# Antibody Fv mutations against a Vibrio ANR family regulator

The target is an ANR family transcriptional regulator from the Vibrio harveyi group.

Target sequence: MKSKTYVELAKHAGQAEREGRWQDAYQFWSLAQQNASGNHTDNAWAERRALFCQHRIPKPNPIVAKLKTYFFNKSYRHDQ

Starting Fv, numbered sequentially along each chain: VH: QVQLQQSGPELVRPGASVKMSCKASGYDFLFYIIHWVKQRPGQALEWIGMINPYDGSATLNQKFRGKATLNVDKSSNTAYMQLSSLTSEDSAVYYCARQVLSRIYWGQGTTLTVSS VL: DIQMTQSPASLSASVGETVTITCRASENIGSMLTWYQQKQGKSPQLLVYNADILEEGVPSRFSGSGSGTQFSLKINSLQPEDFGGYFCQHRGGNPRTFGGGTKLEVK

Here is the predicted structure of the unmutated complex.
């Protein structure tokens, strides 16, 4: 069964998608997904929609993104 | 950059309470669930619970009902956990963690020592 | 509650060897399983999410597999920096639970 919180957040996400607000849509689908943990179907759907919306957010320069990933991984794996 | 900065180590007496913080930066705090996790030395991690910053609702592991209380302060982008009626069994490292879809990213941990 | 059974609890291996760590869920969790590495004194680090998707920047010698109730983390050609702790976690319901962990030590 869908939770009331999931349905409310998914509605907000859908509205943001229809209005082309891709960052907002991603954030609402992400939160909807967290509120669907007991429903595998809703969890998978919300994740797929979040990824779809994320892909449509304007991306930073790939070199900048690669540098951020490098420093993030350095922190993750070599941080004291 | 995205960061979860947890409060410093705590040394407390049995029977006391402690409140730990987890300050978030570099992202929109309201849209990502914060988890709290306990790790005793050399033991498996235990999920304490999670809090949804959007509406302040919390879900606790039943094992921690009456022990842990989760809150957020939206104005400071900070999640809090209070532990009450401390015993030596509460001595552990406590983590907050941010969930991003299926991915979990952890703070640095807060060490709690409960000593008579 | 969903229980995660992780094995082995301890594993000794040499640099260059291939090792496999397993987690079994007490009920079907689909692909909602995460693998973490934890070095002593450090916070956990994400390796694999959704059972088989490598986190950005994780070396390709790591791989995850499985679905439903049976999951594996494989580390090909161990490097010195791979020794440490490993554990799984499910997202299949609440409470979240973790595998008991595997301590990977140099032989």
């Amino acid at each position: 069964m869908k939770s009331k919180t999931y349905v409310e957040l998914a509605k907000h996400a859908g509205q943001a998608e229809r209005e082309g607000r891709w960052q907002d849509a991603y954030q609402f689908w992400s939160l909807a997904q967290q509120n669907a943990s007991g429903n595998h179907t809703d969890n998978a759907w919300a994740e797929r929609r979040a990824l779809f919306c994320q892909h449509r957010i304007p991306k930073p320069n790939p070199i900048v993104a690669k540098l951020k990933t490098y420093f993030f991984n350095k922190s993750y794996r070599h941080d004291q | 950059q995205v960061q979860l900065q947890q409060s410093g180590p705590e040394l407390v007496r049995p029977g006391a309470s402690v409140k730990m913080s987890c300050k978030a930066s570099g992202y929109d705090f309201l849209f990502y669930i914060i988890h709290w996790v306990k790790q005793r030395p050399g033991q498996a991690l235990e999920w304490i619970g999670m809090i949804n910053p959007y509406d302040g609702s919390a879900t606790l592991n039943q094992k921690f009902r009456g022990k842990a209380t989760l809150n957020v302060d939206k104005s400071s982008n900070t999640a809090y956990m209070q532990l009450s009626s401390l015993t030596s069994e509460d001595s552990a490292v406590y983590y907050c963690a941010r969930q991003v879809l299926s991915r979990i990213y952890w703070g640095q941990g807060t060490t709690l020592t409960v000593s008579s | 509650d969903i229980q995660m059974t992780q094995s082995p609890a301890s594993l000794s291996a040499s640099v260059g060897e291939t090792v496999t760590i397993t987690c079994r869920a007490s009920e079907n969790i689909g692909s909602m399983l995460t693998w973490y590495q934890q070095k002593q004194g450090k916070s956990p680090q994400l390796l694999v999410y959704n059972a088989d998707i490598l986190e950005e920047g994780v070396p390709s010698r790591f791989s995850g597999s499985g679905s439903g109730t049976q999951f594996s983390l494989k580390i090909n050609s161990l490097q010195p920096e791979d020794f440490g702790g490993y554990f799984c976690q499910h997202r299949g319901g609440n409470p979240r639970t973790f595998g008991g962990g595997t301590k990977l030590e140099v032989k």

All structures and binding outcomes here come from a prediction model, not from experiments.

## Step 1: VH L30I and VL G30Y

VH L30 in CDR-H1 grazes target L31, and VL G30 in CDR-L1 grazes target H40. What do isoleucine and tyrosine do here?

Prediction: The pair is expected to help and becomes the working design. VH I30 remains peripheral, while VL Y30 packs against H40. The added ring is a plausible cause, though neither mutation is tested alone.

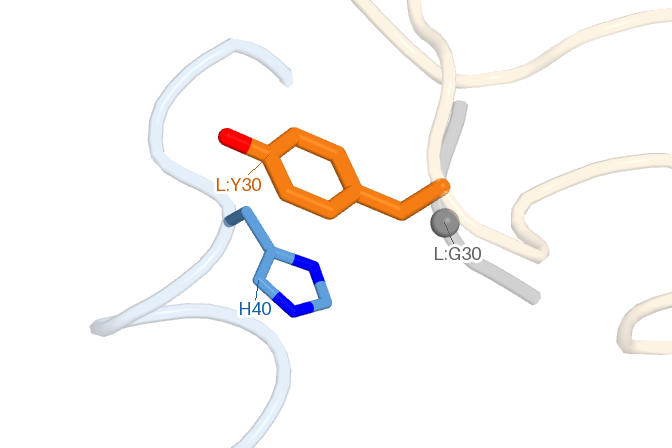
VL G30Y beside target H40, with the old residue gray, the new one orange and the target blue. Dashes in these pictures mark polar contacts in a single prediction; the description keeps to bonds found in a majority of the models.

## Step 2: VH L101D and VH S102D

In CDR-H3, VH L101 rests against target S30, A50 and L51, and VH S102 hydrogen-bonds to target Q33 and E47. How do two aspartates fare?

Prediction: They are predicted to diminish binding sharply and are dropped. No reliable pose emerges. Charge probably suits neither the nonpolar A50 and L51 nor the acidic E47.

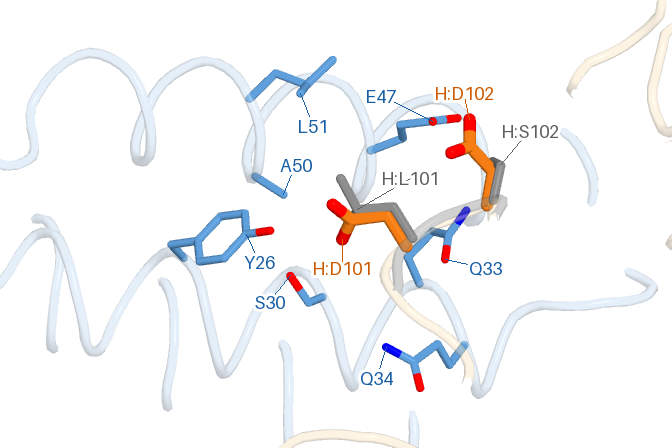
VH L101D and S102D, overlaid on the earlier pose, near target S30, Q33, E47, A50 and L51.

## Step 3: VH L101P and VL Y30V

VH L101 lies on target S30, A50 and L51, and VL Y30 on target H40. What follows from proline and valine?

Prediction: This is expected to hurt badly, so the working design stands. The model cannot place the variant with confidence. Proline may distort CDR-H3, and valine has less reach than tyrosine.

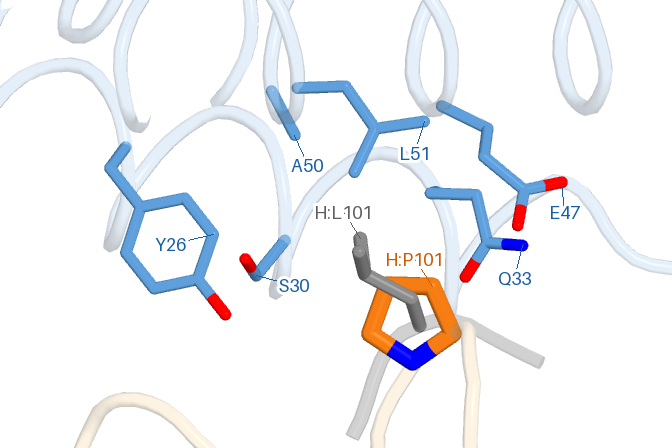
VH L101P, overlaid on the earlier pose, near target S30, A50 and L51.

## Step 4: VH I30Y and VH F31V

VH I30 brushes target L31, while VH F31 packs against target Q27 and F28. What if the aromatic ring moves one position earlier?

Prediction: The swap is predicted to diminish binding and is set aside. The pose shifts, VH Y30 only skims target Q23 and Q27, and VH V31 meets Q27 and L31. Losing aromatic contact with F28 may be the cost.

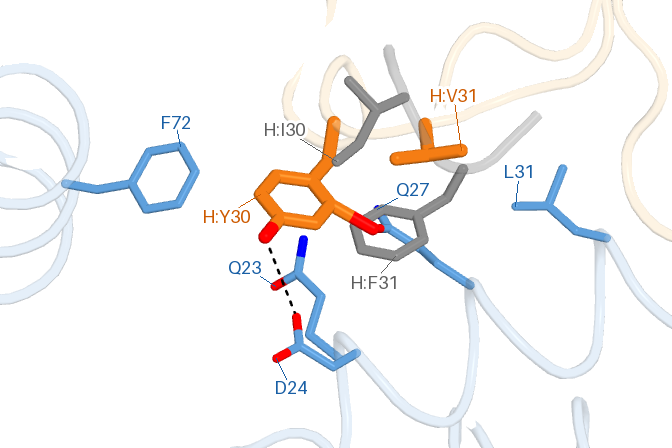
VH I30Y and F31V near target Q23, Q27 and L31, with the old binder overlaid on the new pose.

## Step 5: VH I33N

VH I33 in CDR-H1 packs against target L31 and Q34, and its backbone hydrogen-bonds to Q34. How does a polar side chain compare?

Prediction: Asparagine is predicted to boost binding greatly and joins the working design. VH N33 keeps the backbone bond and adds hydrogen bonds to target N35 and the backbone of Q34. A backbone bond to Q34 appears at VH F31 as one disappears at VH Q99. The amide likely satisfies polar groups that isoleucine could only cover.

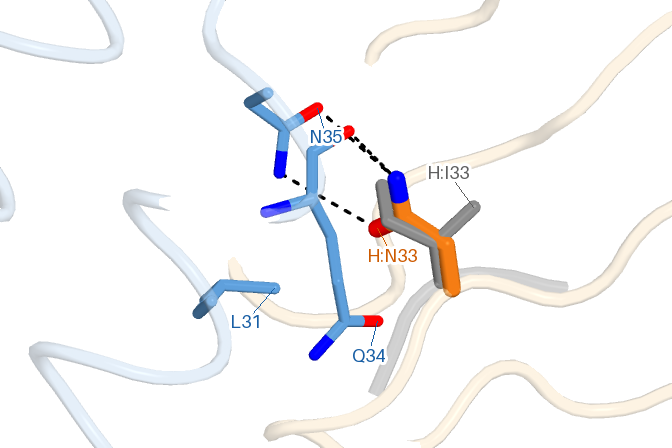
VH I33N beside target L31, Q34 and N35.

## Step 6: VH Y54H and VH L101Y

VH Y54 in CDR-H2 covers target L9, F28 and L31, and VH L101 contacts target S30, Q33, A50 and L51. What happens with histidine and tyrosine?

Prediction: A steep loss of binding is expected, and both are discarded. With no dependable pose, the cause is uncertain. Histidine offers less hydrophobic surface, and tyrosine may crowd the leucine's site.

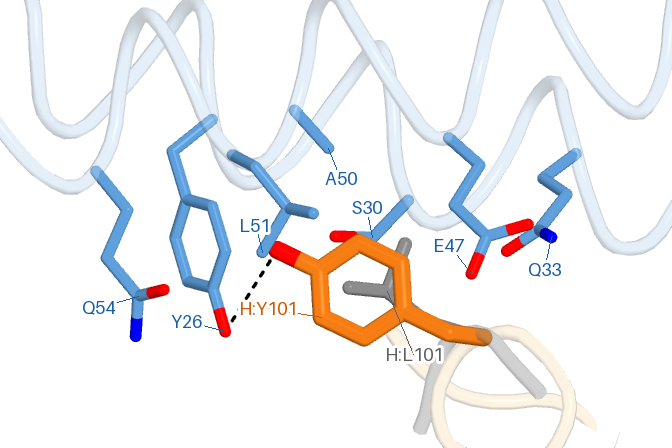
VH L101Y among target S30, Q33, A50 and L51.

## Step 7: VH N33I and VL Y30F

VH N33 hydrogen-bonds to target Q34 and N35, and VL Y30 leans on target H40. What does making both less polar do?

Prediction: It is expected to hurt severely and is not kept. VL F30 still packs on H40, but VH I33 lacks the side-chain hydrogen bonds, and VH F31 loses its bond to Q34. This mirrors step 5, pointing to VH position 33 as the likely cause.

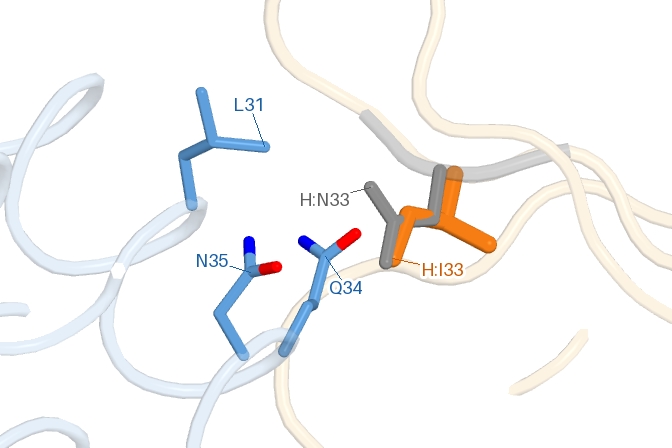
VH N33I beside target L31, Q34 and N35.

## Step 8: VH F31H and VH L101F

VH F31 packs against target Q27 and F28, and VH L101 against target S30, Q33, A50 and L51. How do histidine and phenylalanine perform?

Prediction: Binding is predicted to diminish greatly, leaving the working design unchanged. VH H31 hydrogen-bonds to Q27 but leaves F28, while VH F101 gains target Y26 and E47 but leaves L51. The pose shifts, breaking the bonds from VH N33 to N35 and VH S102 to Q33. The new contacts apparently cannot repay these losses.

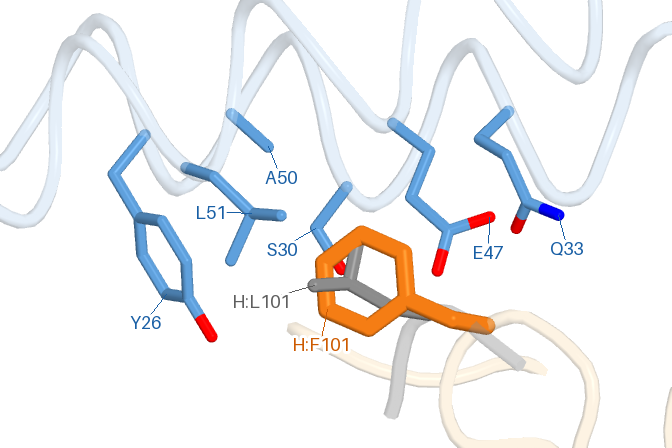
VH L101F among target Y26, S30, Q33, E47, A50 and L51.

## Step 9: VH L101T and VL Y30Q

VH L101 spans target S30, Q33, A50 and L51, while VL Y30 touches target H40. What comes of two polar replacements?

Prediction: They are expected to hurt greatly and are rejected. VL Q30 gains a hydrogen bond to H40, but VH T101 reaches only S30, and VH N33 loses both side-chain bonds. Threonine is probably too short for this site.

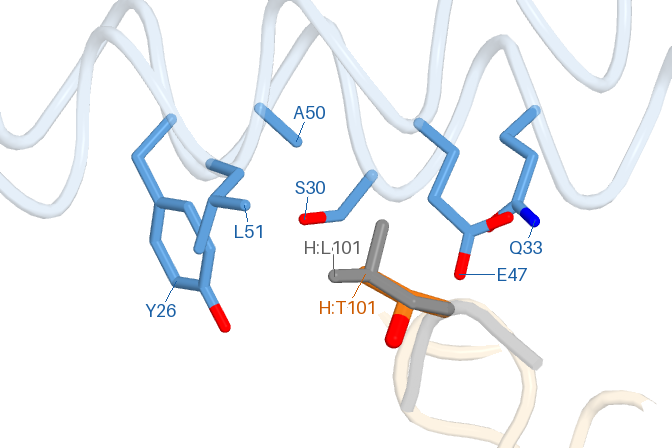
VH L101T near target S30, Q33, A50 and L51.

## Step 10: VH N52T and VH Y54N

In CDR-H2, VH N52 packs against target L31 and N35, and VH Y54 against target L9, F28 and L31. What is the effect of smaller side chains?

Prediction: The pair is predicted to diminish binding and is left behind. VH T52 hardly reaches its partners, VH N54 retains only L31, and VH N33 loses its bond to N35. Thinner coverage of the hydrophobic patch is a likely reason.

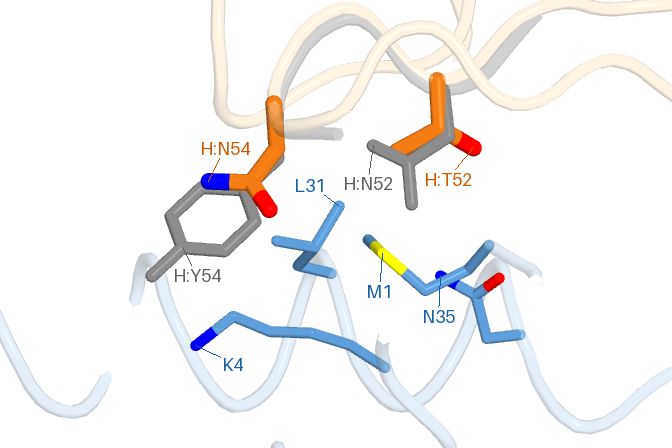
VH N52T and Y54N near target L31 and N35, with the old binder overlaid on the new pose.

## Step 11: VH Y32H and VL M32E

VH Y32 lightly touches target Y26, Q27, S30, L31 and Q34, and VL M32 packs against target N43. How do histidine and glutamate fare?

Prediction: Together they are expected to help, and both enter the working design. VL E32 hydrogen-bonds to target H40, VH H32 only grazes L31 and Q34, and VH L101 loses contact with A50. The new bond may explain the gain, but the two mutations are not separated.

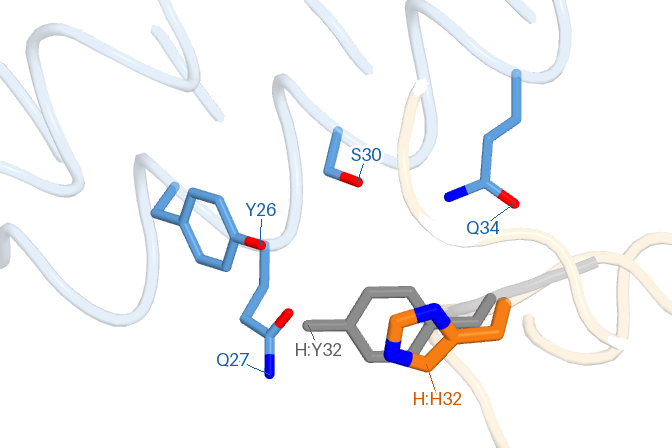
VH Y32H near target Y26, Q27, S30 and Q34.

## Step 12: VH F31N and VH S102K

VH F31 sits against target Q27 and F28, and VH S102 hydrogen-bonds to target Q33 and E47. What do asparagine and lysine bring?

Prediction: A large drop in binding is predicted, so neither is retained. VH K102 forms a salt bridge with E47, but the serine's bonds vanish, as does the bond from VL N50 to E47. VH N31 loses F28, and VH N33 loses its bond to the Q34 backbone. One salt bridge seemingly cannot replace all this.

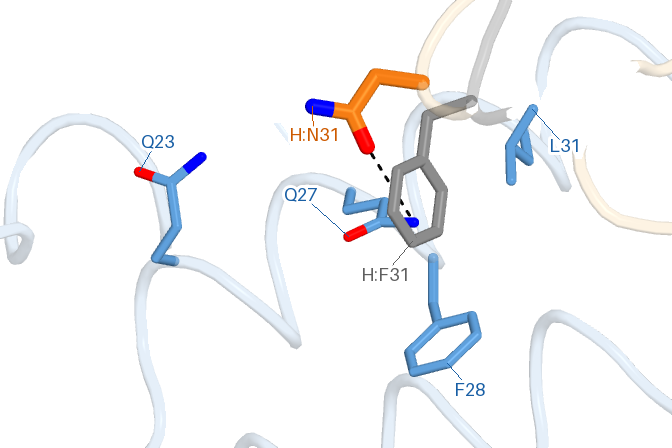
VH F31N near target Q27, F28 and L31.

## Step 13: VH N33T

The VH N33 side chain hydrogen-bonds to target N35 and the backbone of target Q34. What changes with threonine?

Prediction: The mutation is expected to hurt, and asparagine stays. VH T33 bonds to and packs against Q34 but misses both of the amide's links. Polarity alone appears insufficient without asparagine's reach and geometry.

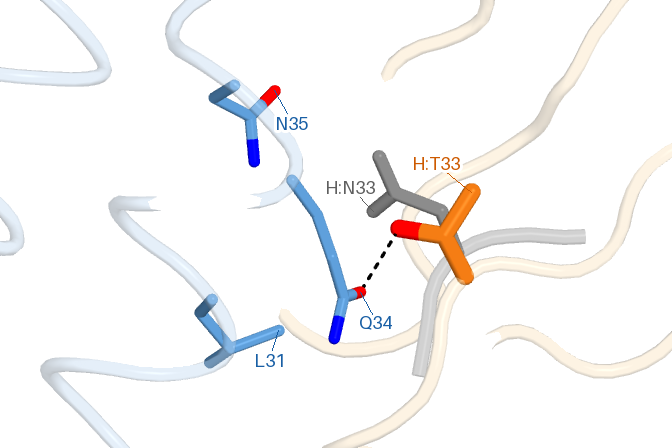
VH N33T beside target L31, Q34 and N35.

## Step 14: VH L101R and VL Y30K

VH L101 now contacts target S30 and L51, and VL Y30 still lies against target H40. How do two long, basic side chains compare?

Prediction: They are predicted to diminish binding and are not adopted. VH R101 hydrogen-bonds to target Y26 and S30 but leaves L51, while VL K30 packs on H40. The new bonds may only partly offset the lost hydrophobic contact.

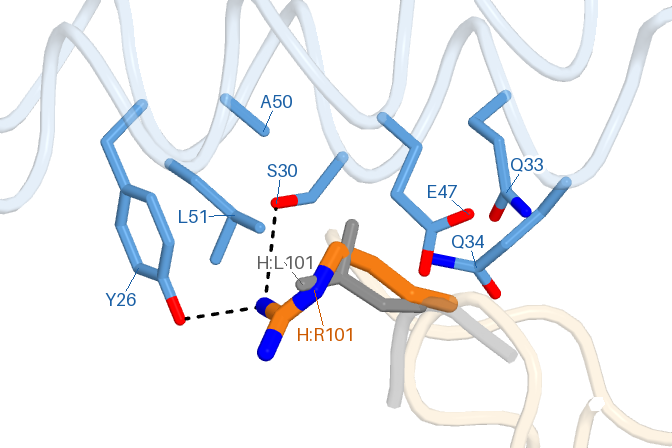
VH L101R among target Y26, S30, A50 and L51.

## Step 15: VL G93N

VL G93 in CDR-L3 only just reaches G38, in a target loop. What does adding a side chain do?

Prediction: Binding is expected to stay about the same, and the working design is unchanged. VL N93 packs against G38, and VL G92 gains a backbone-to-backbone hydrogen bond with it. These added contacts do not explain the flat result.

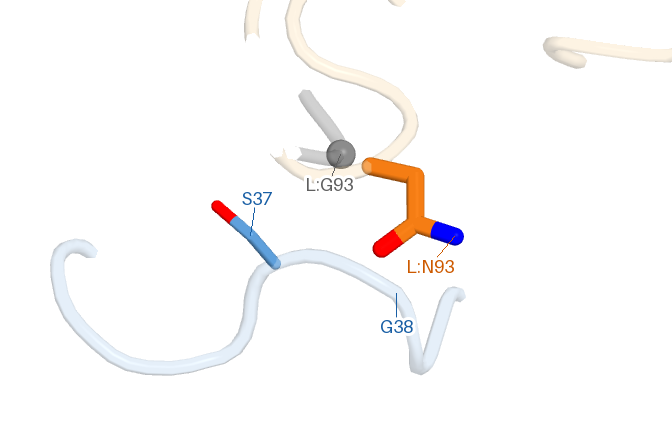
VL G93N beside target S37 and G38.

## The resulting design

The best design carries VH L30I, Y32H and I33N with VL G30Y and M32E. It is predicted to bind far better than the starting Fv, with a confidently modelled interface.

Final sequence: VH: QVQLQQSGPELVRPGASVKMSCKASGYDFIFHNIHWVKQRPGQALEWIGMINPYDGSATLNQKFRGKATLNVDKSSNTAYMQLSSLTSEDSAVYYCARQVLSRIYWGQGTTLTVSS VL: DIQMTQSPASLSASVGETVTITCRASENIYSELTWYQQKQGKSPQLLVYNADILEEGVPSRFSGSGSGTQFSLKINSLQPEDFGGYFCQHRGGNPRTFGGGTKLEVK

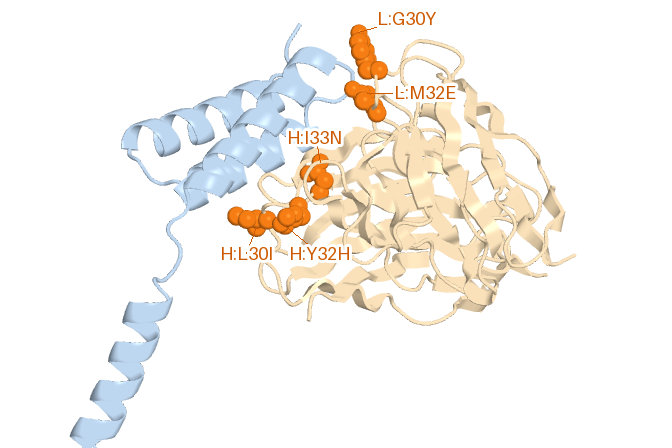
The final complex, with the target pale blue, the binder pale orange and the mutated side chains as orange spheres.

## What this target wants from a binder

The predictions favor asparagine at VH 33, bonding to target Q34 and N35. This is the clearest lesson, since single mutations show it outperforming both isoleucine and threonine.

They also favor aromatic VH F31 and Y54 over the helical patch of target L9, F28 and L31, with VH N52 alongside, and leucine at VH 101 against target S30 and L51. Every replacement at these positions fares worse, though always with a second mutation present.

On the polar side, the favored design uses small, neutral VH S102 for target Q33 and E47, VL N50 for E47 and VL R91 for N43. VL Y30 packs against target H40 while VL E32 hydrogen-bonds to it.

The predictions argue against acidic residues at VH 101 and 102, and against giving up hydrophobic packing or established hydrogen bonds for a new polar contact.